The starting design is a 63-residue minibinder that lays its strands and a long loop against the strands of a PaaI family thioesterase from Alphaproteobacteria.

Target: MTTLTLPDGFKPHFRKSNLTDPWEPIYSSVLEDRVQIGLYLDEPHCNARGFVHGGLISALSDNAMGLSCVQVLRSGGTQVKGLLTISLQTNFVSAAAKGAWLMVDTDYTKCGRSICYARSTVFADGEVVANSMASFKLISSPVPA

Starting binder: SEVEVSSDTEFVPVGPMTEKGKPYEILLDSKDNSYLRDVETGEIYKVADDEYPFDLKLVKVKR

A model of the two together, with the target as the first chain:
């Protein structure tokens, strides 16, 4: 069995979902201003030709961008009840094959009281394979005085 | 209905989005209120700051 080394700061992802359960193991790195998500590409993540499925990229990007917005909001003291994805756009740049380290990095967020916006880039072994943007409705309660 | 927003309010563009098939530009003000500018008409809407979990409530801005 090949021992896979995770990049610094990556741990088993702290969120689970019924959609992504078949894609485990999934890893994340929680930073001050964002959450990066990564995994090693294997057969469950790929289409019949052995390349990562575009739908998986979109779903992980949505999760990473939403969690990054939450990270920023909570660091600023906002009590976040949830985010609703309003729009999600992913541009696919190149393919990635089984064995690569797939990682979503959210490098831009802007959060208002009602709308959050984010952009992310997806890398496979450090090469760009996609980029995404999303907007979210912020569902929050006012912070008690 | 409409909401009055001071003509002194500075809108800071944030990025594009699509909502219900229409293209918008997301704007913020200095108090972090969220707005959408309709790209096709230029009309600005304030996004309601509520807990409704399904879609956006937009109110036309009057300056």
């Amino acid at each position: 069995m090949t021992t896979l080394t995770l990049p610094d700061g990556f741990k088993p992802h702290f969120r689970k979902s019924n959609l992504t359960d078949p894609w485990e193991p999934i890893y994340s790195s929680v930073l001050e201003d964002r959450v990066q998500i990564g995994l090693y590409l294997d057969e469950p993540h790929c289409n019949a030709r052995g390349f990562v499925h575009g739908g998986l990229i979109s779903a992980l990007s949505d999760n990473a961008m939403g969690l990054s917005c939450v990270q920023v909001l909570r660091s600023g003291g906002t009590q976040v009840k949830g985010l609703l994805t309003i729009s999600l756009q992913t541009n696919f740049v190149s393919a990635a094959a089984k064995g690569a380290w797939l990682m979503v990095d959210t490098d831009y967020t802007k959060c208002g009281r009602s709308i959050c916006y984010a952009r992310s880039t997806v890398f496979a072994d450090g090469e760009v394979v996609a980029n995404s943007m999303a907007s979210f409705k912020l569902i929050s309660s006012p912070v008690p005085a | 209905s409409e909401v009055e927003v001071s003509s002194d309010t500075e809108f800071v563009p944030v990025g594009p989005m699509t909502e219900k098939g229409k293209p918008y530009e997301i704007l913020l003000d200095s108090k972090d209120n969220s707005y959408l500018r309709d790209v096709e008409t230029g009309e600005i809407y304030k996004v309601a700051d509520d807990e409704y979990p399904f879609d956006l409530k937009l109110v036309k801005v009057k300056r």

All structures and binding effects here are computed, not measured. Residues numbered above 63 below belong to the target, and the rest to the binder.

The binder's Val14, Pro16, Met17, Ile26 and Leu56 cover a largely hydrophobic target patch around Ile86, Ile115 and Tyr117. Asp32, Asn33 and Ser34 hydrogen-bond to the loop bearing Arg113 and Ser114, while Asp49, Asp50 and Glu51 pair with basic side chains. Each mutant is compared with the parent sequence, the best design so far.

The first mutant changes methionine 17 to leucine, aspartate 49 to serine and aspartate 50 to glutamine. Met17 rests on Ile86 and Ser135, and the aspartates pair with Arg113 and Lys137. Predicted affinity is lower. Leu17 additionally reaches Ile115, but that apparently cannot offset the loss of polar contacts, including both salt bridges.

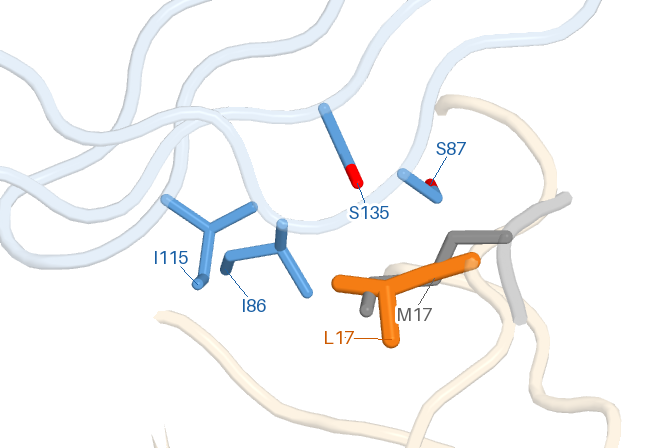
Methionine 17 (gray) to leucine (orange), with target Ile86, Ile115 and Ser135 in blue. These views use one predicted model apiece and draw its polar contacts as dashes; the text counts only contacts that most of the models share.

Next come valine 14 to phenylalanine, methionine 17 to glutamine and glutamate 51 to tyrosine. Val14 lies against Lys110 and Tyr117, and Glu51 pairs with Lys81. The predicted loss is large, and no reliable arrangement emerges. Crowding at position 14 or polarity beside Ile86 could contribute.

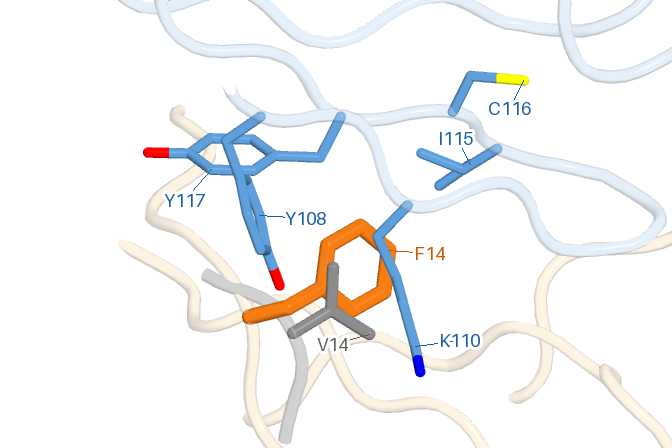
Valine 14 to phenylalanine, near target Tyr108, Lys110 and Tyr117.

Serine 34 to proline, aspartate 50 to tyrosine and aspartate 55 to tyrosine replace a hydrogen-bond donor to the backbone of Ser114 and Ile115, along with partners of Lys137. This is predicted to destabilize the complex. Both tyrosines make backbone hydrogen bonds to Lys137, but proline cannot donate one as serine does, a likely cost.

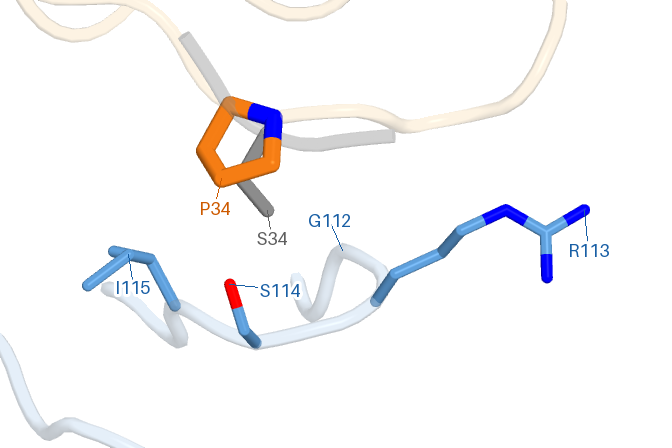
Serine 34 to proline, beside target Ser114 and Ile115.

Another mutant combines glycine 15 to valine, aspartate 49 to tyrosine and leucine 56 to proline. Gly15 grazes Tyr117, Asp49 pairs with Arg113, and Leu56 nestles among Ile86, Ile115 and Lys137. Predicted affinity is far lower, and the binder's placement is uncertain. Proline may distort the loop while removing leucine's hydrophobic surface.

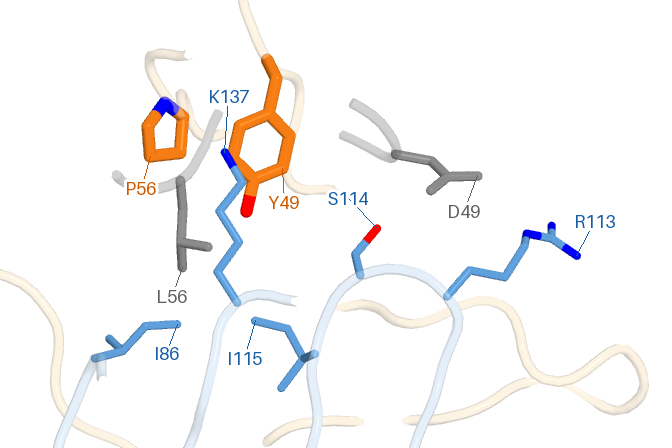
Aspartate 49 to tyrosine and leucine 56 to proline, overlaid on the parent's pose near target Ile86, Arg113 and Lys137.

Valine 14 to tryptophan, serine 34 to leucine and tyrosine 52 to glutamate alter residues touching Tyr117, Ser114 and Lys137, respectively. A large predicted loss follows, without a trustworthy structure. The bulkier residues at 14 and 34 may not fit.

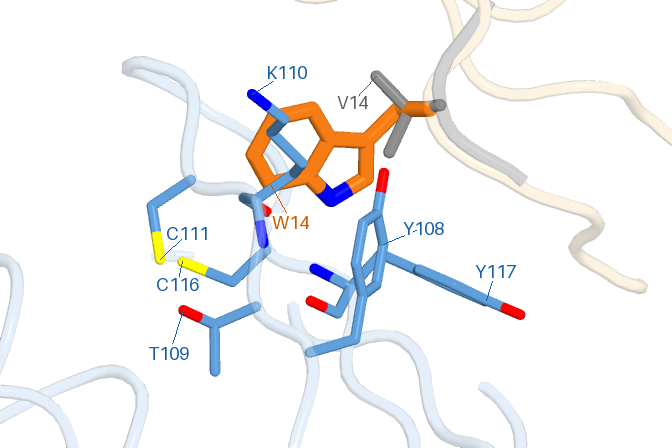
Valine 14 to tryptophan, overlaid on the parent's pose near target Tyr108, Lys110 and Tyr117.

Methionine 17 to valine comes with tyrosine 52 to glutamine and proline 53 to tyrosine. Tyr52 bonds through its backbone to Lys137, and Pro53 brushes Leu84 and Ile139. The result is a predicted loss. Gln52 keeps that bond and Tyr53 meets Ile139, but Val17 no longer reaches Ile86, suggesting that length helps there.

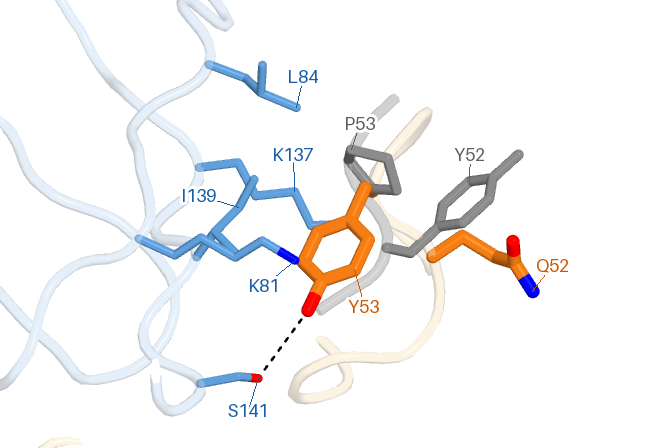
Proline 53 to tyrosine and tyrosine 52 to glutamine, near target Leu84, Lys137 and Ile139.

Methionine 17 to glutamine, serine 34 to methionine and aspartate 55 to leucine change partners of Ile86, Ser114 and Lys137. Together they are predicted to destabilize the complex greatly. No dependable contacts can be read, though losing serine's hydroxyl plausibly matters.

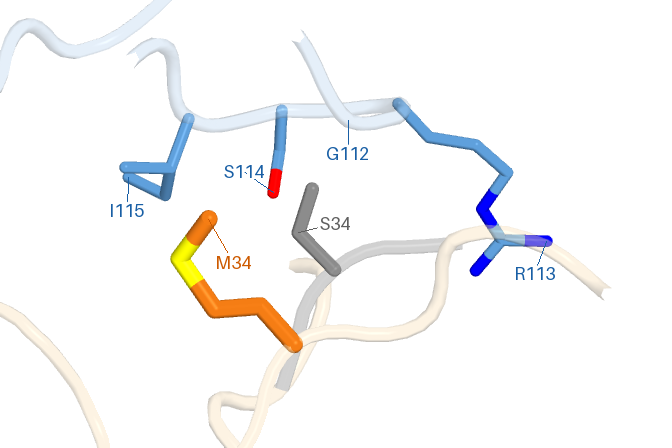
Serine 34 to methionine, beside target Arg113, Ser114 and Ile115.

Glycine 15 to alanine and phenylalanine 54 to histidine, at light contacts with Tyr117 and Leu84, accompany serine 34 to proline. Predicted affinity is much lower, with no settled binding mode. The earlier Pro34 mutant still docks, so the accompanying mutations probably matter.

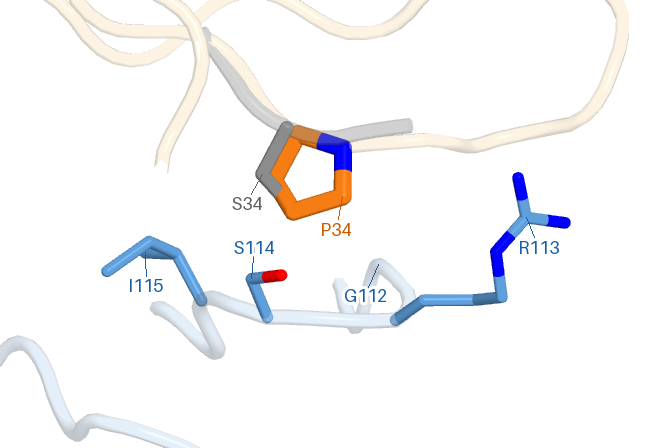
Serine 34 to proline, overlaid on the parent's pose beside target Ser114 and Ile115.

The next mutant carries glycine 15 to isoleucine, methionine 17 to tyrosine and aspartate 32 to leucine. Asp32 bonds to Arg113 backbone to backbone. There is a large predicted loss and no clear placement. Leucine could in principle keep that bond, so added bulk in the first strand is a reasonable suspect.

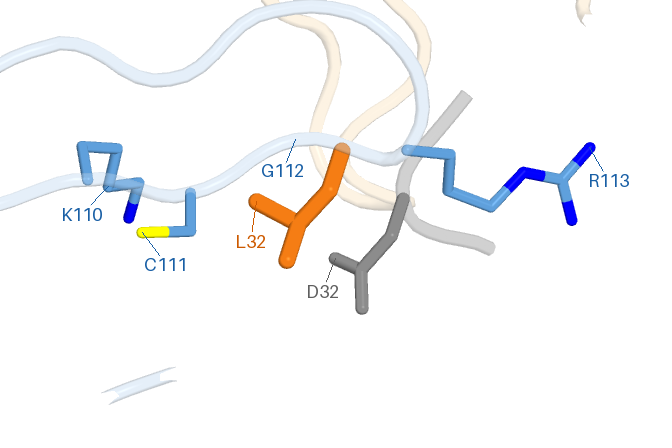
Aspartate 32 to leucine, near target Gly112 and Arg113.

Glycine 15 to threonine, glutamate 19 to aspartate and asparagine 33 to serine affect contacts with Tyr117, Ile86 and Arg113. Predicted affinity falls sharply, and the complex is poorly defined. Position 15 may have no room for a side chain.

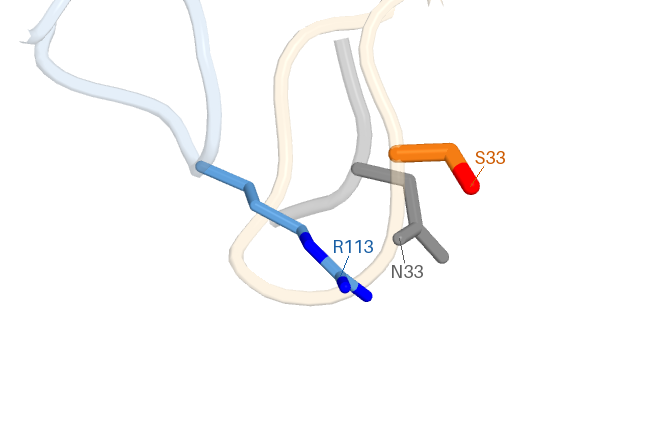
Asparagine 33 to serine, with target Arg113.

Glutamate 4 to asparagine, leucine 28 to phenylalanine and tyrosine 52 to glutamate follow. Glu4 has no lasting target contact, Leu28 rests on Gly112, and Tyr52 bonds to Lys137. This is a predicted gain, and the mutant becomes the parent sequence. Phe28 spreads across Lys110, Cys111 and Gly112, Glu52 keeps the backbone bond, and Pro16 picks up Met133, while Asn4 stays clear. A flat ring plausibly suits the exposed backbone around a glycine, although no mutant isolates it.

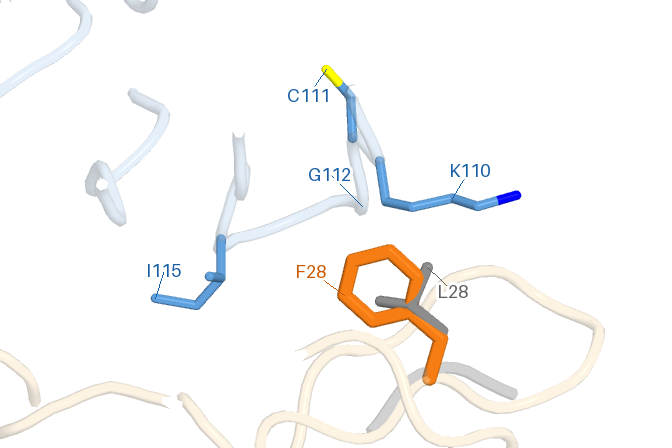
Leucine 28 to phenylalanine, with target Lys110, Cys111 and Gly112.

On this background come alanine 48 to valine, aspartate 49 to serine and leucine 56 to tryptophan. Ala48 skims Ser114, Asp49 engages Arg113 and Ser114, and Leu56 covers Ile86 and Ile115. The predicted loss is large. Trp56 keeps leucine's partners, but the binder shifts, perhaps to accommodate the ring, and the salt bridges to Arg113 and Lys81 disappear.

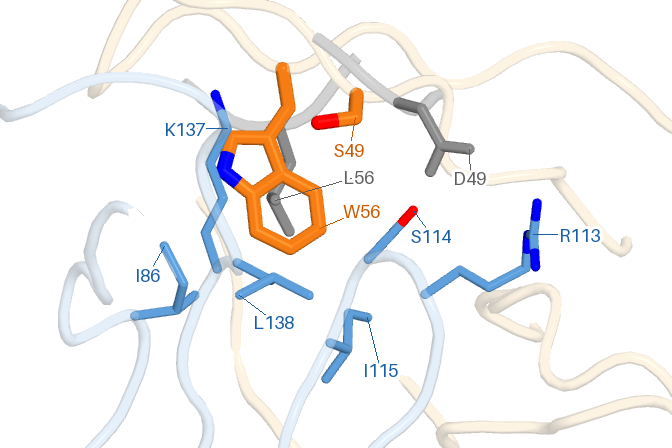
Leucine 56 to tryptophan and aspartate 49 to serine, near target Ile86, Arg113, Ile115 and Lys137.

Phenylalanine 28 to tryptophan, lysine 31 to threonine and glutamate 51 to tyrosine alter the ring over Gly112, a glancing contact with Arg113 and the Lys81 salt bridge. Predicted affinity is far lower. Trp28 reaches Ile115 and Thr31 bonds to Arg113, but Tyr51 disengages, Ile26 leaves Ile115 and Ser34 loses its bond to Ser114. The larger ring may displace its neighbours.

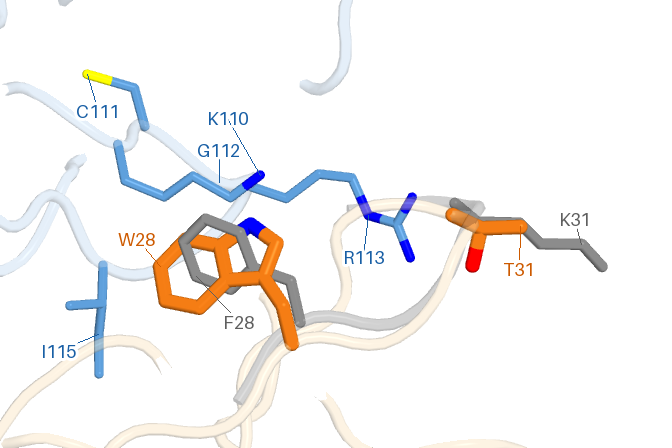
Phenylalanine 28 to tryptophan and lysine 31 to threonine, near target Gly112, Arg113 and Ile115.

Methionine 17 to arginine, over Ile86, joins valine 47 to leucine and alanine 48 to isoleucine, both beside Ser114. These are predicted to destabilize the complex severely, leaving its geometry unresolved. Charge on the hydrophobic patch and crowding at the target loop are both possible causes.

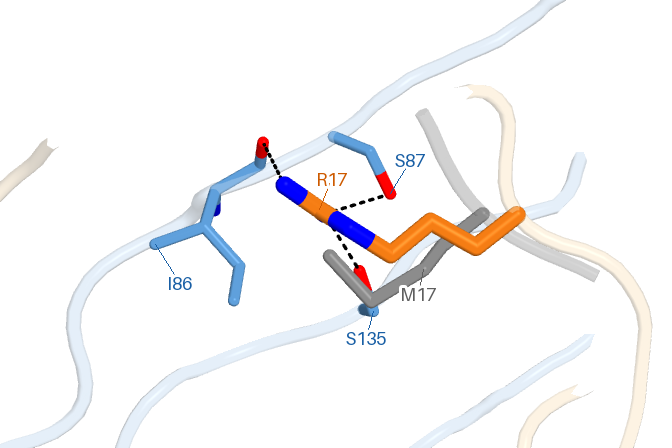
Methionine 17 to arginine, near target Ile86, Ser87 and Ser135.

Glycine 15 to threonine, aspartate 49 to tryptophan and proline 53 to tryptophan enlarge residues facing Tyr117, Arg113 and Leu84. The outcome is a large predicted loss. As with every Gly15 replacement, no convincing pose is found, consistent with a need for glycine's size or flexibility.

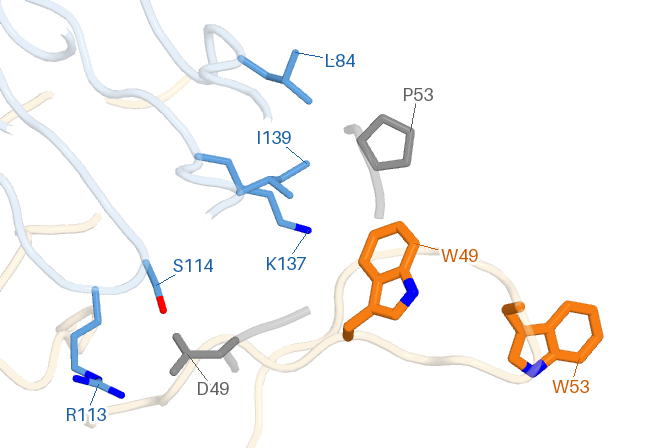
Aspartate 49 and proline 53 each to tryptophan, overlaid on the parent's pose near target Leu84, Arg113 and Ile139.

Methionine 17 to phenylalanine, glutamate 52 to phenylalanine and phenylalanine 54 to arginine change neighbours of Ile86, Lys137 and Leu84. Predicted affinity is much lower. Both new rings keep the old contacts and Arg54 engages Leu84 and the Thr85 backbone, while Pro16 loses Met133 and Glu51 loses Lys81 and Ile139. These contacts do not readily explain so large a drop.

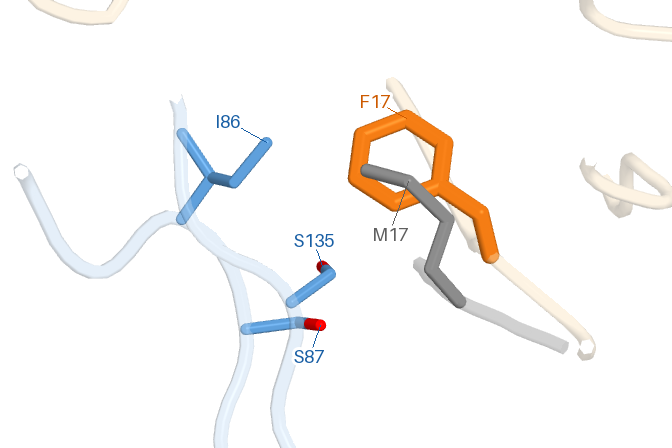
Methionine 17 to phenylalanine, near target Ile86, Ser87 and Ser135.

Glutamate 19 to histidine, aspartate 50 to threonine and phenylalanine 54 to tyrosine alter a faint contact with Ile86, a salt bridge with Lys137 and a light touch on Leu84. They are predicted to stabilize the complex and are kept. Tyr54 settles onto Leu84 and Pro53 gains a backbone bond to Lys137, while His19 makes no steady contact and the salt bridges from positions 50 and 51 go. Better seating of the loop may outweigh those exposed ion pairs, though the credit cannot be divided.

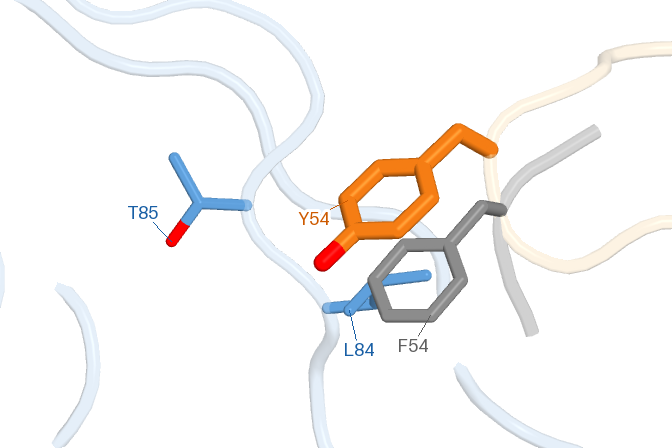
Phenylalanine 54 to tyrosine, with target Leu84 and Thr85.

That mutant is the best overall, with far higher predicted affinity than the start. It carries Asn4, His19, Phe28, Thr50, Glu52 and Tyr54.

Final binder: SEVNVSSDTEFVPVGPMTHKGKPYEILFDSKDNSYLRDVETGEIYKVADTEEPYDLKLVKVKR

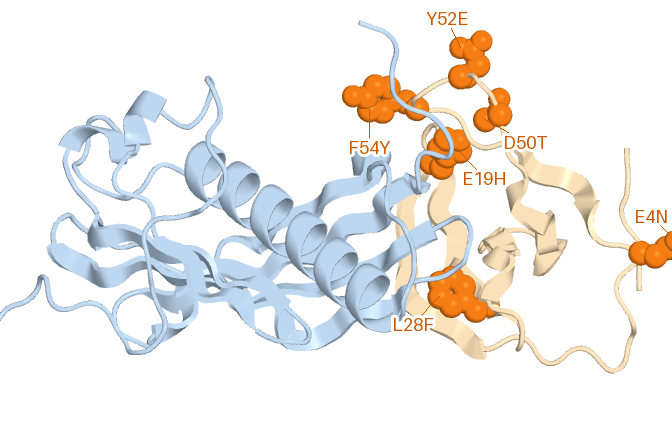
The final complex, with the target pale blue, the binder pale orange and side chains that differ from the start as orange spheres.

For this target, the predictions favor moderately sized hydrophobic residues over Ile86, Ile115 and Tyr117, supplied by the binder's Val14, Pro16, Met17, Ile26, Val47 and Leu56. They favor aromatic rings at the margins, phenylalanine at 28 over Gly112 and tyrosine at 54 against Leu84. The favored polar anchors mostly involve backbone: Asp32 with Arg113, the small hydroxyl of Ser34 with Ser114 and Ile115, and positions 52, 53 and 55 with Lys137. The starting salt bridges appear dispensable, although every mutant replacing Asp49, which ends up hydrogen-bonded to Ser140, shows a predicted loss. The predictions also argue against replacing Gly15, Met17 or Ser34, against large rings at 14, tryptophan at 28, and proline or tryptophan at 56. Because mutations always come in groups, each preference remains an inference.